The target was a poly [ADP-ribose] polymerase from Eumetazoa, possibly a single domain of it.

Target sequence: MDAKNGHEGNEKQLFHGTEASSIPHLNSNGFNRSYAGKNATHYGKGTYFAVDASYSADDTYSRPDADGKKYMYYVRVLTGNYTMGNQSLIVPPPRNPQNPTDLYDTVTDHEKRPSLFVVFYDNQAYPEYLITFRR

Starting minibinder: QSEFKKAKFRFGANMGPSELKAAFKIERDFRKAKDDDGEEITEIEIEPLNEDKANEQRRKLRKFLNRKKKSQ

The two are predicted to dock like this:
Amino acid sequence: MDAKNGHEGNEKQLFHGTEASSIPHLNSNGFNRSYAGKNATHYGKGTYFAVDASYSADDTYSRPDADGKKYMYYVRVLTGNYTMGNQSLIVPPPRNPQNPTDLYDTVTDHEKRPSLFVVFYDNQAYPEYLITFRR
Amino acid sequence: QSEFKKAKFRFGANMGPSELKAAFKIERDFRKAKDDDGEEITEIEIEPLNEDKANEQRRKLRKFLNRKKKSQ
């Protein structure tokens, strides 16, 4: 709701590098729980999105196919309230210890200058564009 | 000498403002990330996904979140 108003910091356009074999799934289903297991875990066990396209373009994330083509998505992500992540997270931490069911929406790699965001829930990320490129 | 010389963008007949914004951001991000060993990326194609389907999924999520807030 608030993200559609374009006025709040609840939504960001971020990048996600992937391999060719994931494209049919992501085009059909988006970033759901079936896909989340393909990501790094340093800041939590979720799906990772980068602020900079160059970060997502690394071969680790945008794995080249047999023809040397590389793939990333430009994704609308409901980042909401976010905080620093850690490798033990399977859900975001609570926003207030007095209300432990009120969790942050995403986690990041840095509190003040995030370079990536991790989402843990279905339907928090909406791929808008597929970007095909090569080195 | 447009900014697109180094990153060969392919624009279709239906490239709108959103696709152009994505293209400019990609170009800017790679320019910022200069690397002595790095090659320029090339043959960049930006392909919109099914916006109607994505918008419908977005609307469904909003309805779900509104119900969740009311039930709390």
């Amino acid at each position: 709701m608030d993200a559609k108003n374009g006025h709040e910091g609840n939504e960001k356009q971020l990048f996600h590098g992937t391999e060719a074999s994931s494209i049919p799934h992501l085009n059909s289903n988006g970033f759901n729980r079936s896909y989340a297991g393909k990501n790094a875990t340093h800041y939590g066990k979720g799906t990772y999105f980068a602020v900079d396209a160059s970060y997502s373009a690394d071969d680790t994330y945008s794995r080249p196919d047999a023809d040397g083509k590389k793939y990333m998505y430009y994704v609308r992500v409901l980042t909401g309230n976010y905080t620093m992540g850690n490798q033990s997270l399977i859900v975001p931490p609570p926003r207030n210890p007095q209300n432990p069911t009120d969790l942050y929406d995403t986690v990041t790699d840095h509190e003040k200058r995030p370079s990536l965001f991790v989402v843990f829930y279905d339907n928090q990320a909406y791929p808008e564009y597929l970007i095909t490129f090569r080195r | 000498q447009s900014e697109f010389k180094k990153a060969k963008f392919r624009f279709g007949a239906n490239m709108g403002p959103s696709e152009l914004k994505a293209a400019f951001k990609i170009e800017r991000d790679f320019r910022k990330a200069k690397d002595d060993d790095g090659e320029e990326i090339t043959e960049i194609e930006i392909e919109p996904l099914n916006e109607d389907k994505a918008n419908e999924q977005r609307r469904k999520l909003r309805k779900f979140l509104n119900r969740k807030k009311k039930s709390q």

All structures and binding effects described here were predicted by computation, and none was measured in an experiment.

The first round made four changes to the binder, Phe30Glu/Glu39Ala/Glu45Pro/Ala54Pro. Phe30 lay against the target's Ala53, Ser54 and Ala57, and Glu45 formed a backbone hydrogen bond with its Thr132. Glu39 and Ala54 only grazed the target's Arg135 and Tyr126, respectively. The set was computed to be strongly unfavorable, and no reliable complex emerged. Proline lacks the amide hydrogen used in strand pairing and helices, and glutamate suits a nonpolar contact poorly, so there were several possible causes.

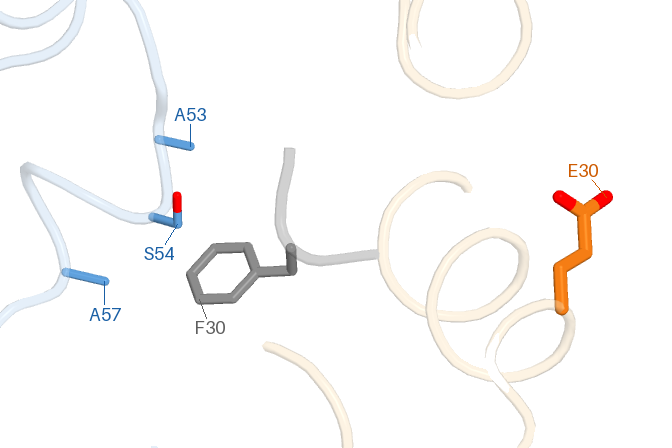
Phe30Glu overlaid on the earlier pose near target Ala53, Ser54 and Ala57, with the old side chain gray, the new one orange and target residues blue. Each close-up shows one of several predicted models, with close polar atoms joined by dashes; the text counts only contacts that most of the models share.

Round two, again from the starting design, tried Asp37Arg/Leu61Phe. Asp37 had no steady partner, while Leu61, in the second helix, touched the target's Asn123. This pair was computed to be favorable and became the parent sequence, the basis for further changes. Arg37 only brushed the target's Ser54, but Phe61 spread across its Glu11, Arg76 to Leu78 and Gln124 to Tyr126. The ring probably filled a surface that leucine had left open.

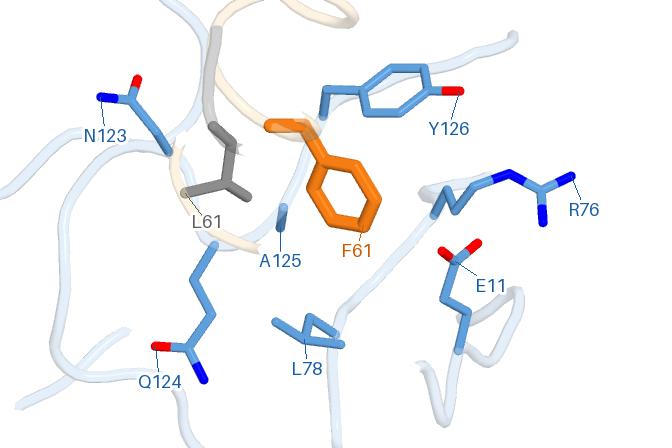
Leu61Phe, with the old binder overlaid on the new pose, among target Glu11, Arg76, Leu78 and Asn123 to Tyr126.

Next came Glu43Tyr/Leu49His/Phe61Asn/Arg62His. Glu43 and Arg62 formed salt bridges with the target's Arg134 and Glu11, Leu49 rested on its Asn27, Tyr73, Pro127 and Tyr129, and Phe61 covered the patch just described. The result was computed to be strongly unfavorable, with no dependable pose. Giving up two charge pairs and two hydrophobic anchors together was probably too much.

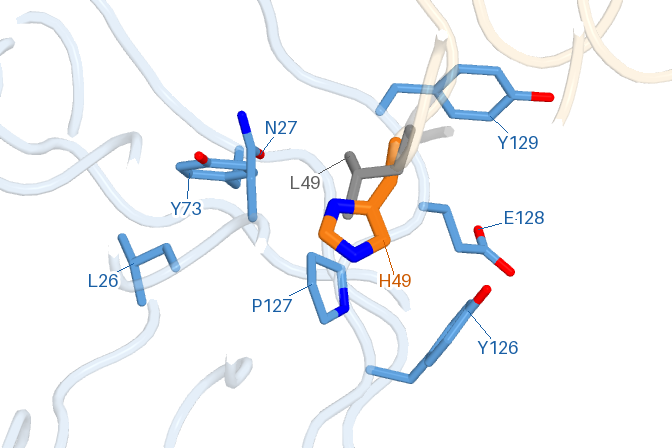
Leu49His near target Asn27, Tyr73 and Tyr126 to Tyr129.

Round four tested Thr42Lys/Arg58Tyr. Thr42 paired through its backbone with the target's Arg134, and Arg58 both touched and hydrogen-bonded to its Tyr126. The changes were computed to be unfavorable. Lys42 kept the backbone bond, and Tyr58 stayed on Tyr126 while hydrogen-bonding to the target's Arg76 instead. The binder's first helix also lost packing on the target's Phe15, which may have outweighed the new contacts.

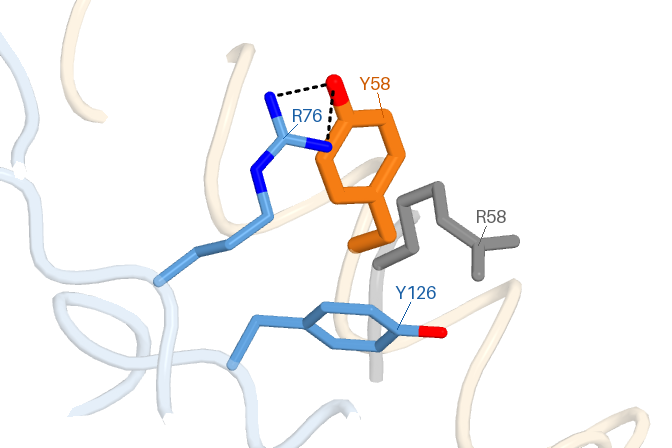
Arg58Tyr beside target Arg76 and Tyr126.

In round five the changes were Gln57Leu/Leu65Ala. Gln57 touched the target's Pro127 and hydrogen-bonded to the backbone of its Asn27, while Leu65 met its Leu78. Computed to be favorable, this variant took over as the parent sequence. Leu57 settled against the target's Asn29, Gly30 and Pro127, and Ala65 still reached Leu78. Nonpolar packing may have served position 57 better than a hydrogen bond, though the two changes were not separated.

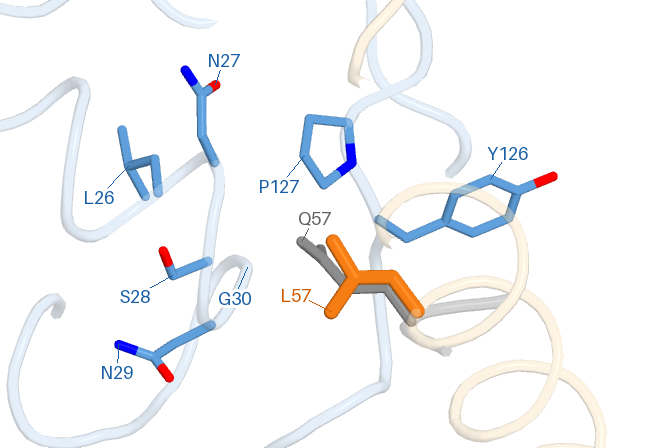
Gln57Leu near target Leu26 to Gly30, Tyr126 and Pro127.

Round six introduced Lys34Tyr/Pro48Tyr. Lys34 had no lasting contact, and Pro48, at the end of the binder's pairing strand, touched the target's Tyr129. The pair was computed to be favorable and was carried forward. Tyr34 reached the target's Phe133, and Tyr48 covered both its Glu128 and Tyr129. The rings probably helped by burying more of that target strand, near either end.

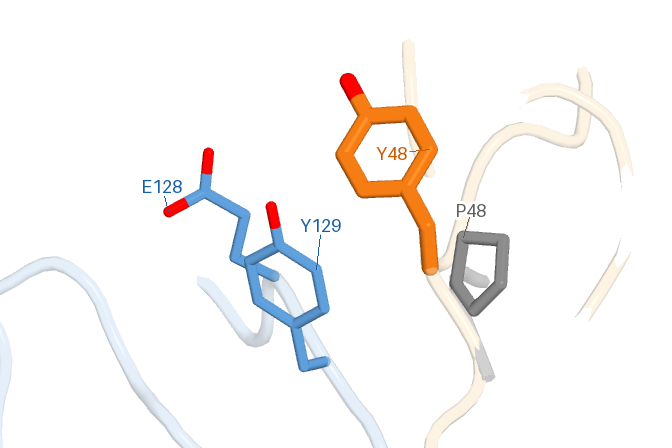
Pro48Tyr beside target Glu128 and Tyr129.

Round seven made a single change, Ile41Leu, in the loop before the binder's strand, where isoleucine touched the target's Phe133. It was computed to be favorable and joined the parent sequence. Leucine touched the same residue, so the contacts did not explain the gain. Its different branching may have fitted the ring or the loop better.

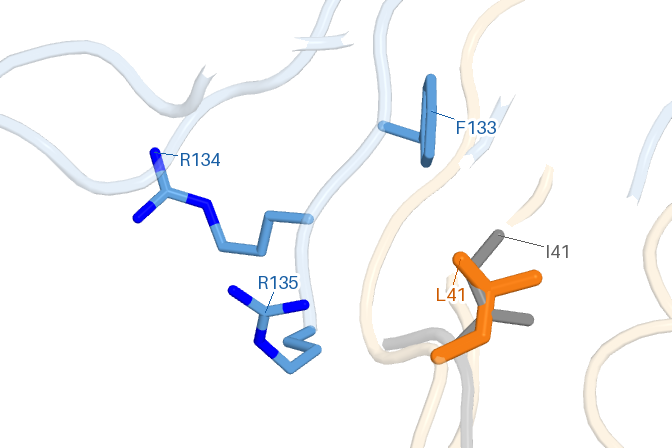
Ile41Leu near target Phe133, Arg134 and Arg135.

Arg58Val/Ala65Val followed. Arg58 was still hydrogen-bonded to the target's Tyr126, and Ala65 sat against its Leu78. This combination was computed to be unfavorable. The valines kept those neighbors, but the hydrogen bond was gone, as was one from the binder's Glu19 to the target's Tyr129. Both replacements of Arg58 had now lost the Tyr126 bond, a possible common cause, though valine is also a poor helix former.

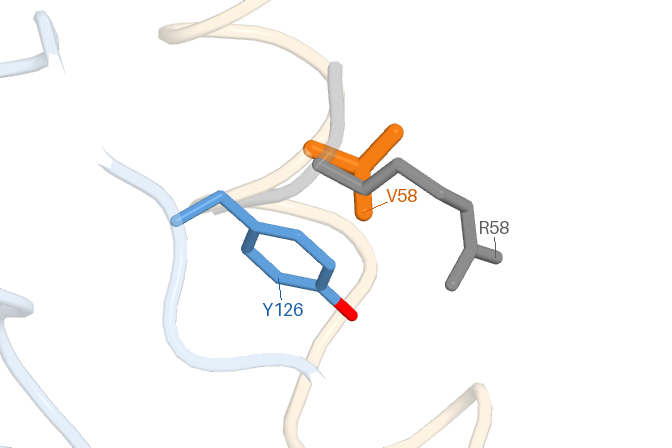
Arg58Val beside target Tyr126.

Round nine tried Asp29Tyr/Phe30Glu in the first helix. Asp29 touched the target's Phe15, and Phe30 by then lay among its Ala53, Met72, Ile131 and Phe133. The outcome was computed to be strongly unfavorable. The binder shifted, and neither new residue held a steady contact. A charge on so hydrophobic a patch was the likely problem, consistent with round one.

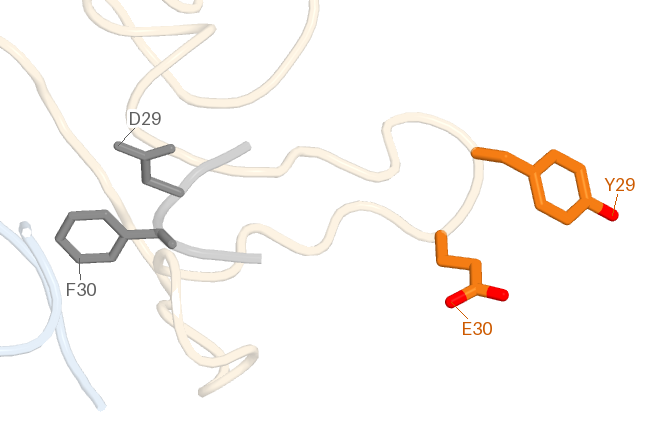
Phe30Glu and Asp29Tyr, with the old binder overlaid on the new pose and no target residue near enough to draw.

Round ten combined Tyr34Phe/Glu43Val/Lys60Tyr/Gln72Lys. Tyr34 touched the target's Phe133, Glu43 held its Arg134 by a backbone bond and a salt bridge, Lys60 touched its Asn123, and Gln72 had no regular partner. Together these were computed to be strongly unfavorable. Phe34 moved to the target's Ser54 and Ala57, Tyr60 stayed on Asn123, and Lys72 skimmed its Asp102. Val43 lost both links to Arg134, and the binder's Ile44 now paired with the target's Thr132, suggesting that the strand had slipped.

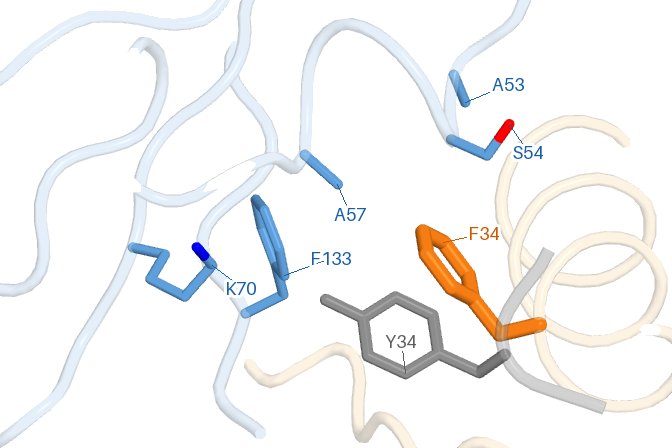
Tyr34Phe near target Ala53, Ser54, Ala57 and Phe133.

Round eleven brought Ala22Thr/Phe30Ile/Glu40Asp/Lys69Phe. Ala22 touched the target's Tyr129, Phe30 occupied its hydrophobic patch, Glu40 grazed its Arg134 and Arg135, and Lys69 had no steady contact. The set was computed to be favorable and became the parent sequence. Thr22 added the target's Tyr74, Ile30 retained its Met72, Ile131 and Phe133, and Asp40 remained peripheral. Phe69 found a new site on the target's Asn10, Leu78, Gly80 and Asp105, while the binder's Glu39 gained a salt bridge to Arg135. The broader interface plausibly helped, but no one change could be credited.

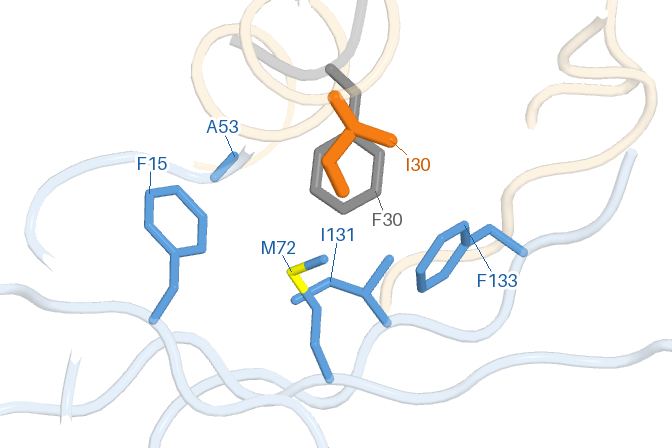
Phe30Ile among target Phe15, Ala53, Met72, Ile131 and Phe133.

Round twelve tested Glu45Asp/Lys68Glu. Glu45 bonded through its backbone to the target's Thr132, and Lys68 formed a salt bridge with its Asp105. The pair was computed to be neutral, so the parent sequence stayed. Asp45 preserved the backbone bond, and Glu68 paired with the target's Lys4, apparently trading one salt bridge for an equivalent one.

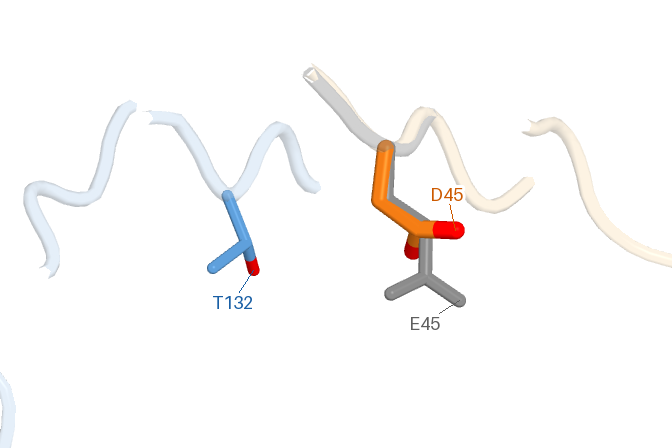
Glu45Asp beside target Thr132.

Then came Asp29Glu/Phe64Leu. Asp29 now only skimmed the target's Phe15 and Ala53, while Phe64 lay on its Leu78, Tyr121, Asn123 and Gln124. The effect was computed to be neutral. Glu29 reached Phe15, and Leu64 kept every partner except Tyr121, suggesting that a smaller hydrophobic residue sufficed.

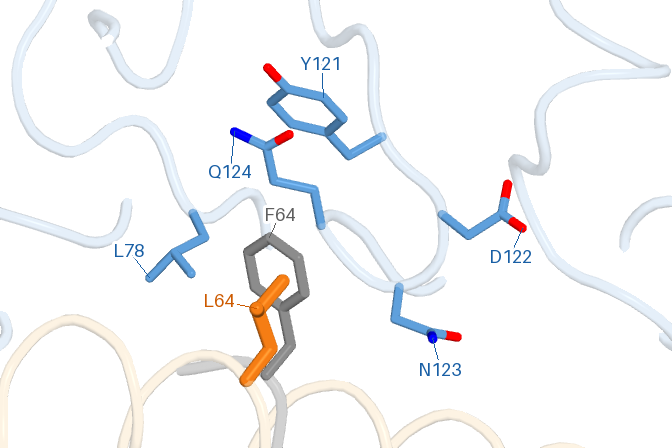
Phe64Leu near target Leu78 and Tyr121 to Gln124.

Round fourteen tried Thr42Lys/Phe64Leu. Phe64 had the same neighbors, and Thr42, besides pairing with the target's Arg134, made side-chain hydrogen bonds to the backbone of that residue and Arg135. This too was computed to be neutral. Leu64 behaved as before, and Lys42 kept the strand pairing, although the side-chain bonds and the binder's Glu39 salt bridge disappeared. Such tolerance pointed to Arg58Tyr as the likelier cause in round four.

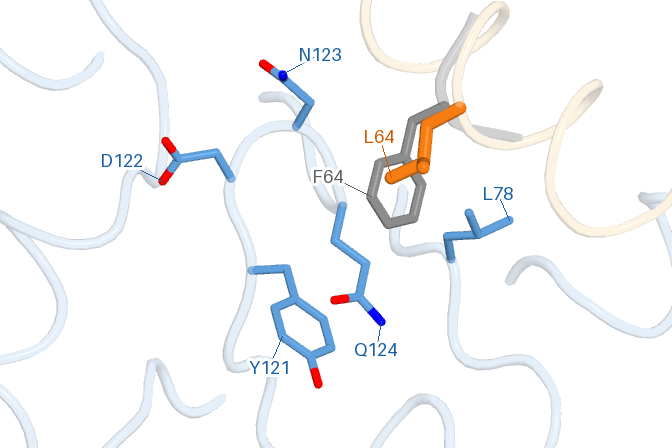
Phe64Leu beside target Leu78, Tyr121, Asn123 and Gln124.

Round fifteen paired Glu45Asp/Lys60Leu, at residues that met the target's Thr132 and Asn123, respectively. The variant was computed to be no more or less favorable. Both contacts survived, probably because one needed only backbone and the other could be made by either side chain's carbons.

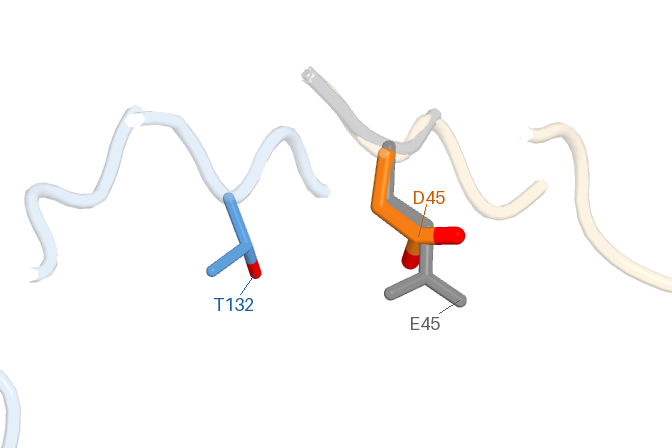
Glu45Asp next to target Thr132.

Round sixteen made Asp40Lys/Thr42Lys. Asp40 lightly touched the target's Arg134 and Arg135, to which Thr42 was hydrogen-bonded. The changes were computed to be neutral. Lys40 stayed at the margin and Lys42 kept its backbone bond, while the binder's Glu39 again lost its salt bridge. Solvent exposure may have softened the added positive charge.

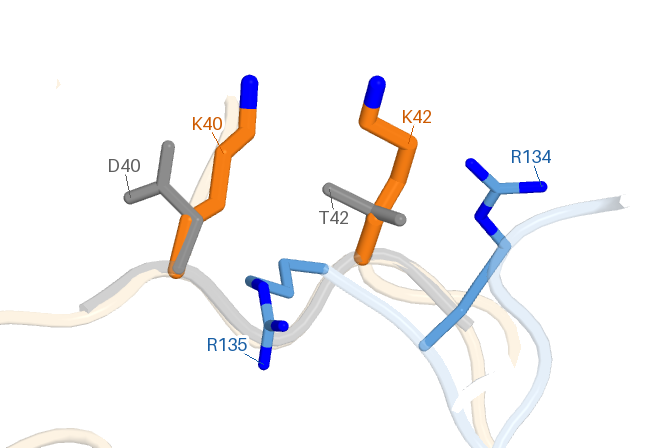
Thr42Lys and Asp40Lys beside target Arg134 and Arg135.

Round seventeen tested Phe64Met alone, replacing the ring that lay on the target's Leu78, Tyr121, Asn123 and Gln124. It was computed to be neutral. Methionine kept only Leu78 and Asn123, so, as with leucine, the ring's wider reach seemed dispensable.

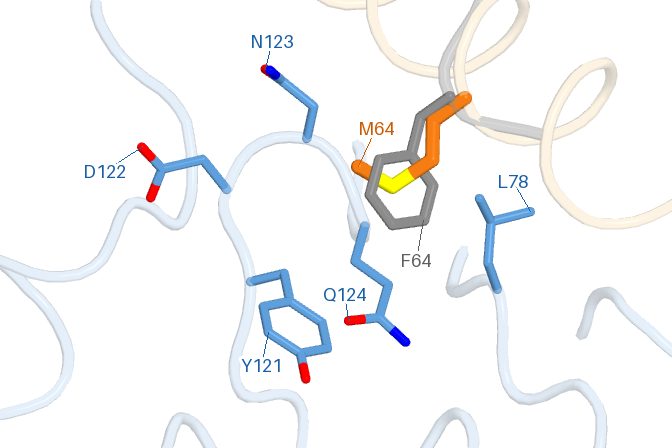
Phe64Met near target Leu78 and Tyr121 to Gln124.

Round eighteen combined Ile30His/Leu41Val/Ala65Ser/Phe69Trp. Ile30 sat on the target's Met72, Ile131 and Phe133, Leu41 also met Phe133, and Ala65 and Phe69 shared its Leu78. The set was computed to be strongly unfavorable. His30 and Ser65 kept their neighbors, Val41 scarcely reached Phe133, and Trp69 lost touch with the target's Asp105. Polar groups on hydrophobic surfaces and a shorter residue at 41 could each have contributed.

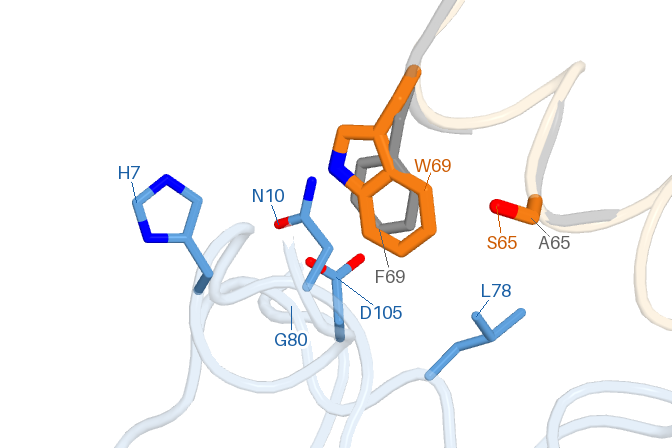
Phe69Trp and Ala65Ser near target His7, Asn10, Leu78, Gly80 and Asp105.

Round nineteen tried Ile26Gln/Asp29Arg/Glu43Lys/Phe69His. Ile26 lay on the target's Tyr74, Tyr129 and Ile131, Asp29 grazed its Phe15 and Ala53, Glu43 adjoined its Arg134, and Phe69 covered the site around its Leu78. These changes were computed to be strongly unfavorable, leaving no trustworthy pose. Two hydrophobic contacts had become polar and a positive charge had been placed by Arg134, any of which might have been responsible.

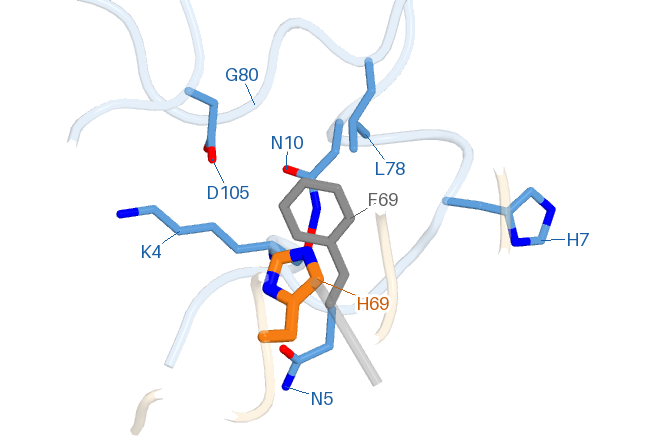
Phe69His near target Lys4, Asn10, Leu78, Gly80 and Asp105.

The best design was therefore the parent sequence from round eleven, which carried the changes of rounds two, five, six, seven and eleven. It was computed to be far more favorable than the start, with a confidently predicted interface.

Final sequence: QSEFKKAKFRFGANMGPSELKTAFKIERDIRKAYDDRGEDLTEIEIEYLNEDKANELRRKFRKFANRKFKSQ

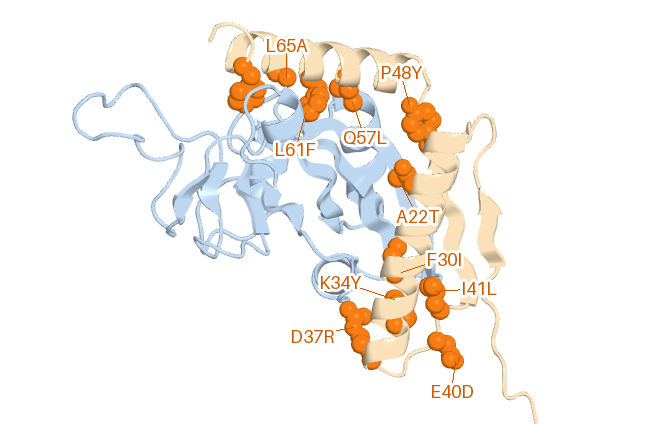
The whole final complex, with the target pale blue, the binder pale orange and side chains that differ from the start as orange spheres.

The predictions favored a binder whose residues 42 to 49 paired backbone to backbone with the target's Glu128 to Arg134, with hydrophobic side chains on either side. On one side, the binder's Ile26, Ile30, Tyr34 and Leu41 covered the target's Met72, Tyr74, Tyr129, Ile131 and Phe133. Position 30 accepted phenylalanine or isoleucine, and leucine beat isoleucine at 41. At the strand's far end, the binder's Tyr48 and Leu49 enclosed the target's Tyr129. In the second helix, the favored designs had leucine at 57, arginine at 58, a small alanine at 65 and phenylalanines at 61 and 69 around the target's Leu78. Positions 40, 42, 45, 60, 64 and 68 tolerated the alternatives tried, apart from proline at 45.

The predictions argued against polar or charged residues at the binder's hydrophobic contacts, especially position 30, against proline within the paired strand or second helix, and against replacing Glu43 or Arg58. Those warnings all came from combined changes, so they were firmer as a pattern than for any single residue.